The target is coenzyme PQQ synthesis protein D (PqqD) from Eubacteriales, and the binder is a 76-residue minibinder.

Target sequence: MAKKKSENYLDFIPVINPKNDWSEGEDGIVTIHMVHRGFYATIAQKVFHTPRVSHIKLDEYGSFLWKRINGERTVGQLAQQLKEQFGDQAEPLYDRLVKYMQILRNNEFILFRGKDKVKE

Starting binder: SEEEEEILREIAEEFVYASFRGEPPPREVVERFRRLAISLEEFLRAFREAAERRFPFFSPESFQYREELLEELLRR

Structure prediction before any mutation:
Amino acid sequence: MAKKKSENYLDFIPVINPKNDWSEGEDGIVTIHMVHRGFYATIAQKVFHTPRVSHIKLDEYGSFLWKRINGERTVGQLAQQLKEQFGDQAEPLYDRLVKYMQILRNNEFILFRGKDKVKE
Amino acid sequence: SEEEEEILREIAEEFVYASFRGEPPPREVVERFRRLAISLEEFLRAFREAAERRFPFFSPESFQYREELLEELLRR
């Protein structure tokens, strides 16, 4: 008889995807430098004059979390650190955090260890 | 009207996603926007609200490109 461990999203461990660069300003605010690549992106850049690099700026809460995404913390641990730092300002904390992480994953800014394949 | 507000909200969300990905909004969304005949101020408010709702923990400033794009789209 085996009890299966629940696959709780809060137990996932995010890591930064090295595919995209990022920078931190003097105020601690993180900007992710998303490079648009591939055939359609090249066409959009040359034909429609869209930017090759988008500068995706995080807010105070997002920057705090981003700098702590280093493969050593679960989503749940990141949530606890955010709550300890900012208190009730982040409510609803878990719904917002999950959405934030999904956006980061869907745009390949992060990967979840053991869930996503690491590609170079 | 409240119906126009819902349509505005849907259009604003499409613009936010396009802005985030560095892409122009779909043509049919631009045409719906033009038919709505709203002020830029009303749209920018809806756009910011959509960004905050759909992109928690991102700076509203990360959608700064949306204003320049919108001005170009609104002129034609």

The target's site combines a largely hydrophobic surface, including Ile56, Leu58, Tyr100 and Ile103, with charged residues such as Lys57, Asp59 and Lys99. The binder meets it with its first helix and a loop following its third. All structures and effects described here are computed rather than measured. Each variant is compared with the parent, the best design up to that point.

## Variant 1

Changing loop phenylalanine 58 to tryptophan probably makes little difference to binding. The larger ring keeps the contacts with target Ile56, Leu58, Tyr100 and Ile103 and also reaches Leu104. There seems to be room for it, but no clear benefit, so phenylalanine stays.

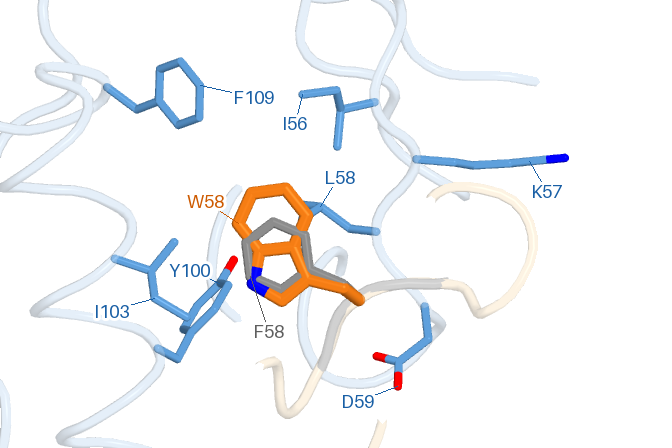
Phenylalanine 58 (gray) to tryptophan (orange), with target residues including Ile56, Tyr100 and Ile103 in blue. Only one of the repeated predictions is pictured each time, with dashes for its possible hydrogen bonds; some don't hold up in repeat predictions, and the text doesn't count them.

## Variant 2

With phenylalanine 20 to tryptophan and phenylalanine 58 to glutamine, the binder is predicted to bind far less tightly and cannot be placed reliably. In the parent, Phe20 of the first helix lies against target Ile56, Ile103, Asn107 and Phe109. Added bulk there or polarity at 58 could be responsible.

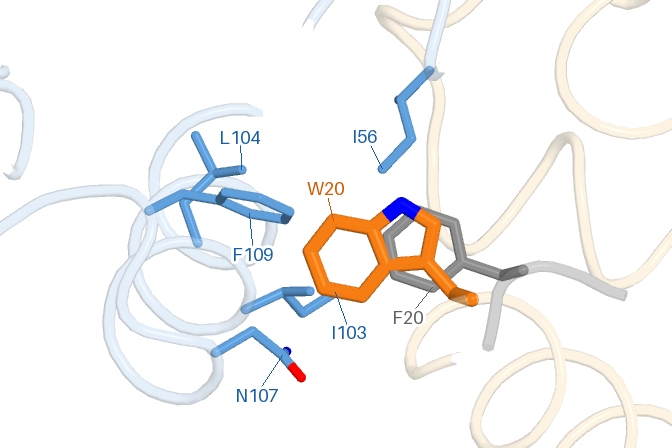
Phenylalanine 20 to tryptophan, with target Ile56, Ile103, Asn107 and Phe109.

## Variant 3

Modelling suggests that phenylalanine 58 to lysine alone greatly hinders recognition of the target. No dependable binding arrangement emerges. A flexible, charged chain is presumably a poor replacement for a ring among hydrophobic neighbors.

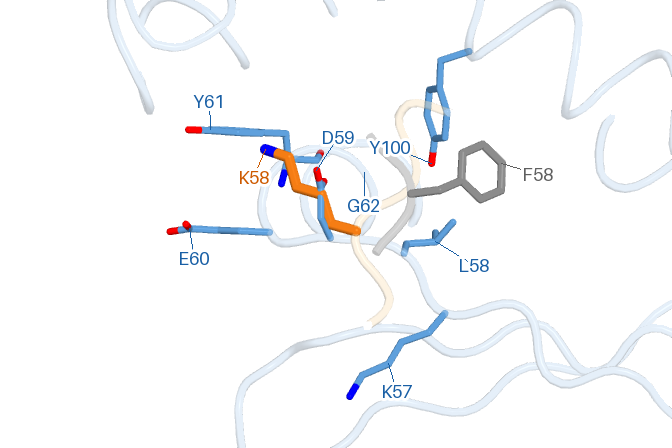
Phenylalanine 58 to lysine, laid onto the parent's pose near target Leu58 and Tyr100.

## Variant 4

Together, arginine 21 to glutamate, proline 24 to leucine, phenylalanine 57 to tyrosine and serine 62 to isoleucine strongly disfavor predicted binding, leaving the binder's placement uncertain.

In the parent, Arg21 hydrogen-bonds to target Asn107 and the His36 backbone, Pro24 makes no steady contact, and Ser62 touches target Ile56 and Lys57. Loop residue Phe57 fills a pocket formed by target Tyr61, Gly62, Leu65, Leu82, Arg96, Leu97 and Tyr100. A hydroxyl might be costly to bury there, but no substitution is isolated.

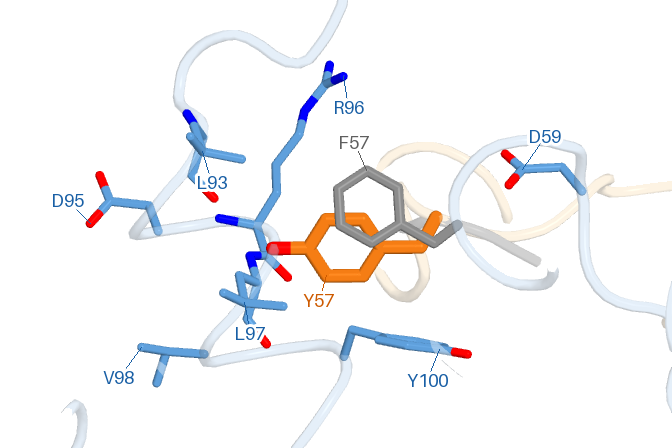
Phenylalanine 57 to tyrosine, laid onto the parent's pose near target Arg96, Leu97 and Tyr100.

## Variant 5

Against the parent, the combination of proline 56 to glutamate, phenylalanine 57 to arginine, serine 59 to glycine and glutamate 61 to aspartate likely loses heavily on binding. No reliable complex is obtained.

All four sit in the binding loop. In the parent, Pro56 rests against target Arg96 and Lys99, while Ser59 makes a backbone hydrogen bond and Glu61 a salt bridge with target Lys57. A charge in place of Phe57 and a more flexible backbone are both plausible causes.

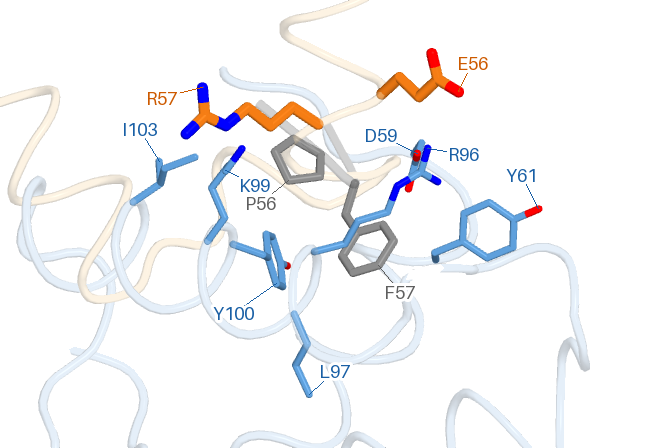
Phenylalanine 57 to arginine and proline 56 to glutamate, laid onto the parent's pose near target Arg96, Lys99 and Tyr100.

## Variant 6

If arginine 54 to glutamate is engineered into the third helix, the target is expected to find the binder a tighter partner. Arginine only grazes target Lys99 and Ile103, whereas glutamate forms a salt bridge with Lys99. Replacing a like charge with an opposite one probably explains the gain. This variant becomes the parent.

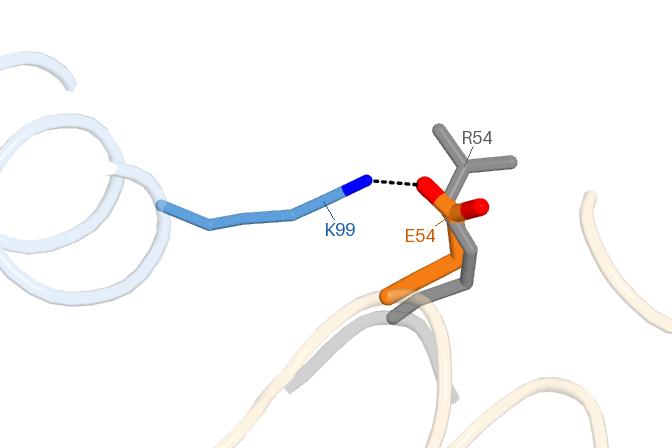
Arginine 54 to glutamate, beside target Lys99.

## Variant 7

Pairing phenylalanine 20 to tyrosine with arginine 53 to glutamine probably impairs binding. Tyr20 gains a hydrogen bond to target Asn107 but loses the packing against Ile56 and Phe109. Position 53, in the third helix, brushes target Lys99 either way. The lost packing is the likelier cause, though the pair is not separated.

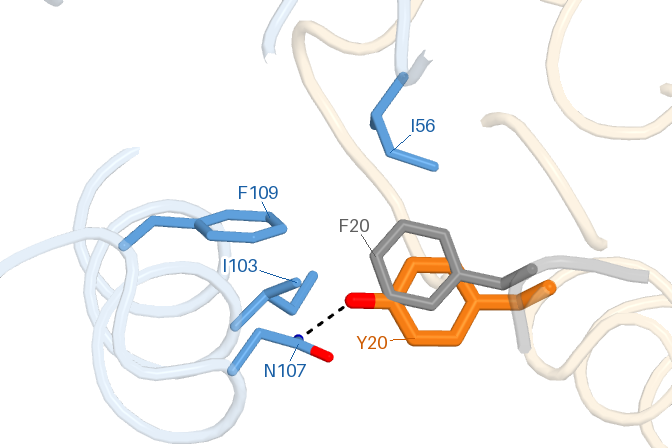
Phenylalanine 20 to tyrosine, with target Ile56, Asn107 and Phe109.

## Variant 8

The variant combining glutamate 2 to serine, valine 29 to alanine, phenylalanine 47 to isoleucine and serine 62 to asparagine is predicted to bind more tightly than the parent. The first three are helical positions without steady target contact.

In the loop, Asn62 keeps serine's hydrogen bond to the backbone of target Lys57 and adds packing against that residue. Binder Glu61 also gains packing there, while Phe20 loses contact with target Phe109. A closer fit around Lys57 may help, but the credit belongs to the set, and all four are carried forward.

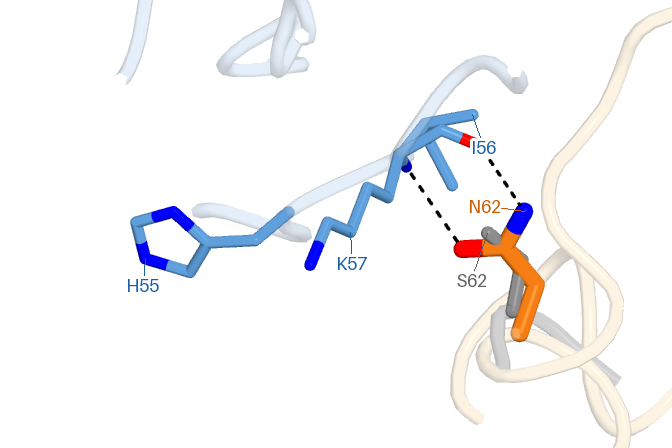
Serine 62 to asparagine, with target His55, Ile56 and Lys57.

## Variant 9

Modelling suggests that arginine 53 to lysine, phenylalanine 55 to methionine, phenylalanine 58 to leucine and glutamate 61 to lysine together hinder recognition. Lys53 still grazes target Lys99, and Met55 still touches target Ile103. However, binder Leu58 no longer reaches Ile103, and Lys61 gives up the salt bridge and packing with target Lys57. Either loss could contribute.

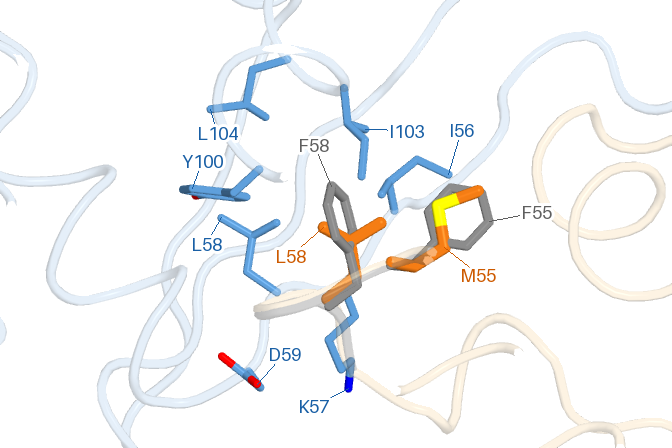
Phenylalanine 58 to leucine and phenylalanine 55 to methionine, with target Ile56, Tyr100 and Ile103.

## Variant 10

Phenylalanine 55 to leucine, at the start of the binding loop, disfavors predicted binding. Both side chains contact target Ile103, so the contacts alone do not explain the result. The broad ring may cover it better or help support the loop.

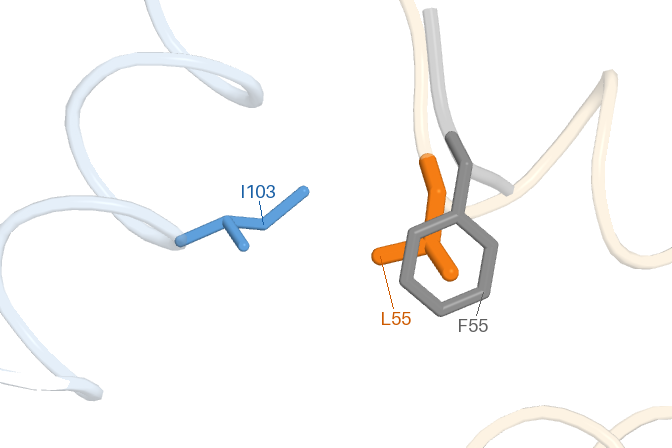
Phenylalanine 55 to leucine, beside target Ile103.

## Variant 11

Against the parent, proline 25 to leucine with tyrosine 65 to leucine likely wins on binding. Neither loop position touches the target steadily before or after, so any effect is presumably indirect, perhaps through the binder's own conformation. Both substitutions enter the parent.

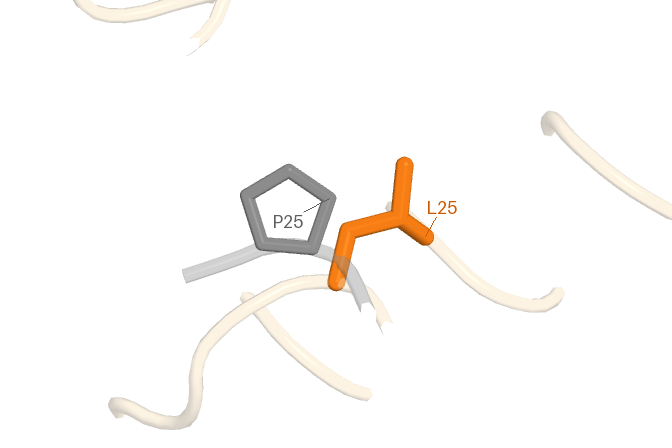
Proline 25 to leucine, with no target residue close enough to be drawn.

## Variant 12

Given isoleucine 7 to glutamate, leucine 44 to arginine, arginine 48 to glutamate and asparagine 62 to serine, the binder is expected to be a much looser partner. Ser62 keeps the hydrogen bond to target Lys57 but loses the packing, and binder Phe20 loses target Ile103. The other three positions are helical and lack steady target contact, although charging two hydrophobic positions could unsettle the fold.

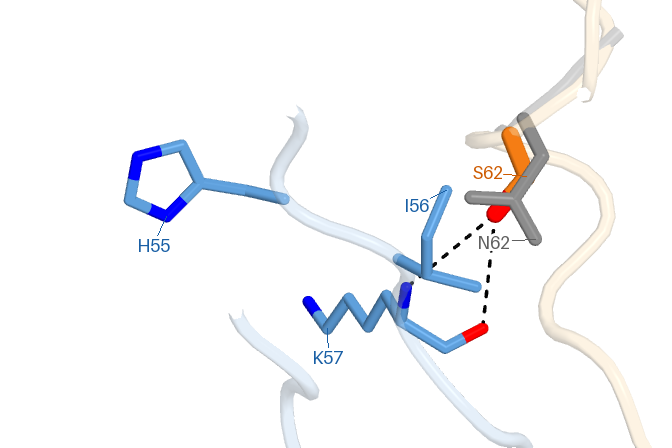
Asparagine 62 to serine, with target His55, Ile56 and Lys57.

## Variant 13

Combining arginine 21 to asparagine, phenylalanine 33 to leucine, glutamate 52 to arginine and asparagine 62 to serine probably impairs binding. Arg21 now only skims target His36, and asparagine skims His36 and Asn107. Helical positions 33 and 52 make no steady contact. Ser62 again loses packing on target Lys57, which is consistent with a preference for asparagine without establishing it.

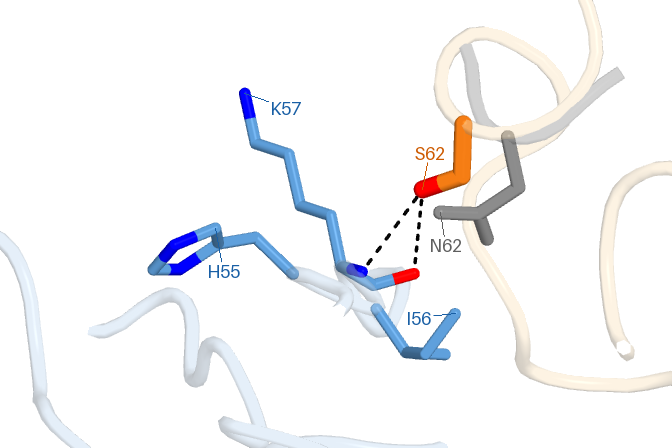
Asparagine 62 to serine in this combination, beside target Lys57.

## Variant 14

The phenylalanine 55 to leucine variant of the current parent, which carries leucines 25 and 65, is predicted to bind far less tightly. Contact with target Ile103 again persists. The repeated loss suggests that the ring supplies something that merely touching Ile103 does not.

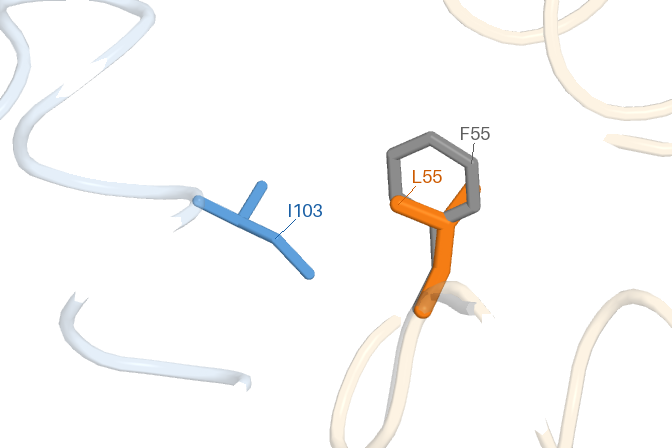
Phenylalanine 55 to leucine in the current parent, beside target Ile103.

## Variant 15

Modelling suggests that phenylalanine 57 to histidine greatly hinders recognition. Histidine keeps the backbone hydrogen bond to target Asp59 and adds another bond to it, but loses target Gly62, Leu65 and Leu82. Elsewhere, binder Asn62 gains target Ile56, while the Glu54 salt bridge breaks, Phe20 loses target Ile103 and Pro56 loses target Arg96. The smaller, polar ring apparently fills the pocket poorly and unsettles the wider interface.

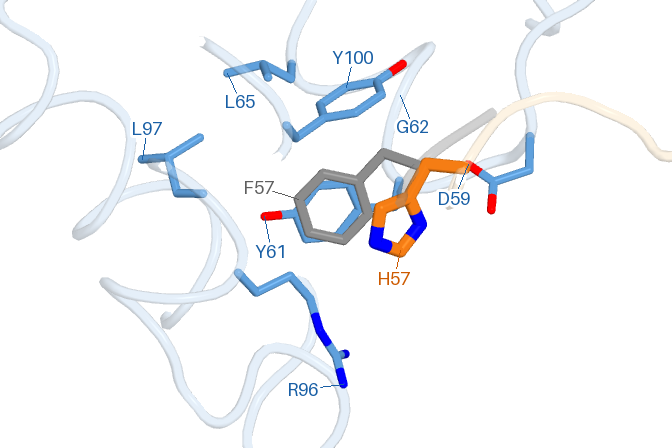
Phenylalanine 57 to histidine, with target Asp59, Tyr61, Leu65 and Tyr100.

## Variant 16

Phenylalanine 55 to leucine with glutamate 67 to isoleucine strongly disfavors predicted binding. Leu55 still meets target Ile103, position 67 in the fourth helix makes no steady contact, and binder Phe20 loses target Asn107. The result resembles that of Leu55 alone, with no sign that Ile67 compensates.

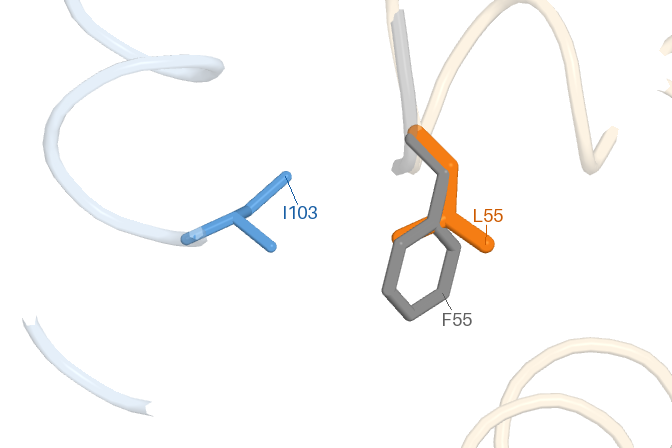
Phenylalanine 55 to leucine in this pairing, beside target Ile103.

## What the target favors

The best design is variant 11, which has a confidently modelled interface and is predicted to bind far better than the start. It carries Ser2, Leu25, Ala29, Ile47, Glu54, Asn62 and Leu65.

Final binder: SSEEEEILREIAEEFVYASFRGEPLPREAVERFRRLAISLEEFLRAIREAAEREFPFFSPENFQLREELLEELLRR

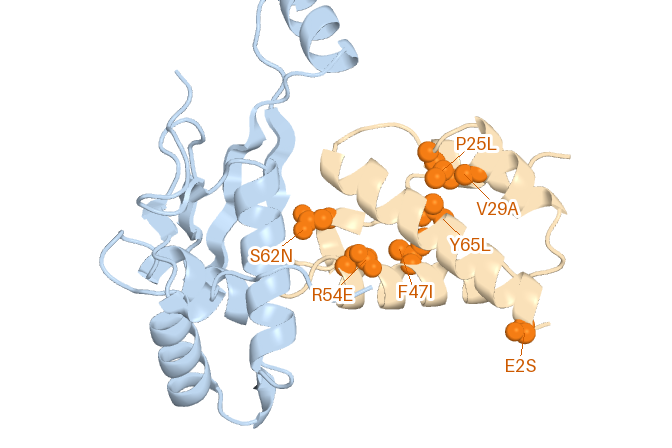
The final complex, with the target pale blue, the binder pale orange and the substituted side chains as orange spheres.

The predictions favor a cluster of aromatic binder residues: phenylalanine at 57 in the hydrophobic pocket, phenylalanine or tryptophan at 58, and phenylalanine at 55 against target Ile103. Phe20 extends this surface, though its replacements appear only in combinations.

Around the cluster, they favor glutamate at 54 facing target Lys99. The best design also keeps Pro56 against target Arg96 and Lys99, and engages target Lys57 through the Ser59 backbone, the Glu61 salt bridge and Asn62, although these positions are never varied alone.

The predictions argue against polar or charged side chains at 57 and 58, leucine at 55, positive charges facing the target's lysines, and trading hydrophobic packing for an extra hydrogen bond.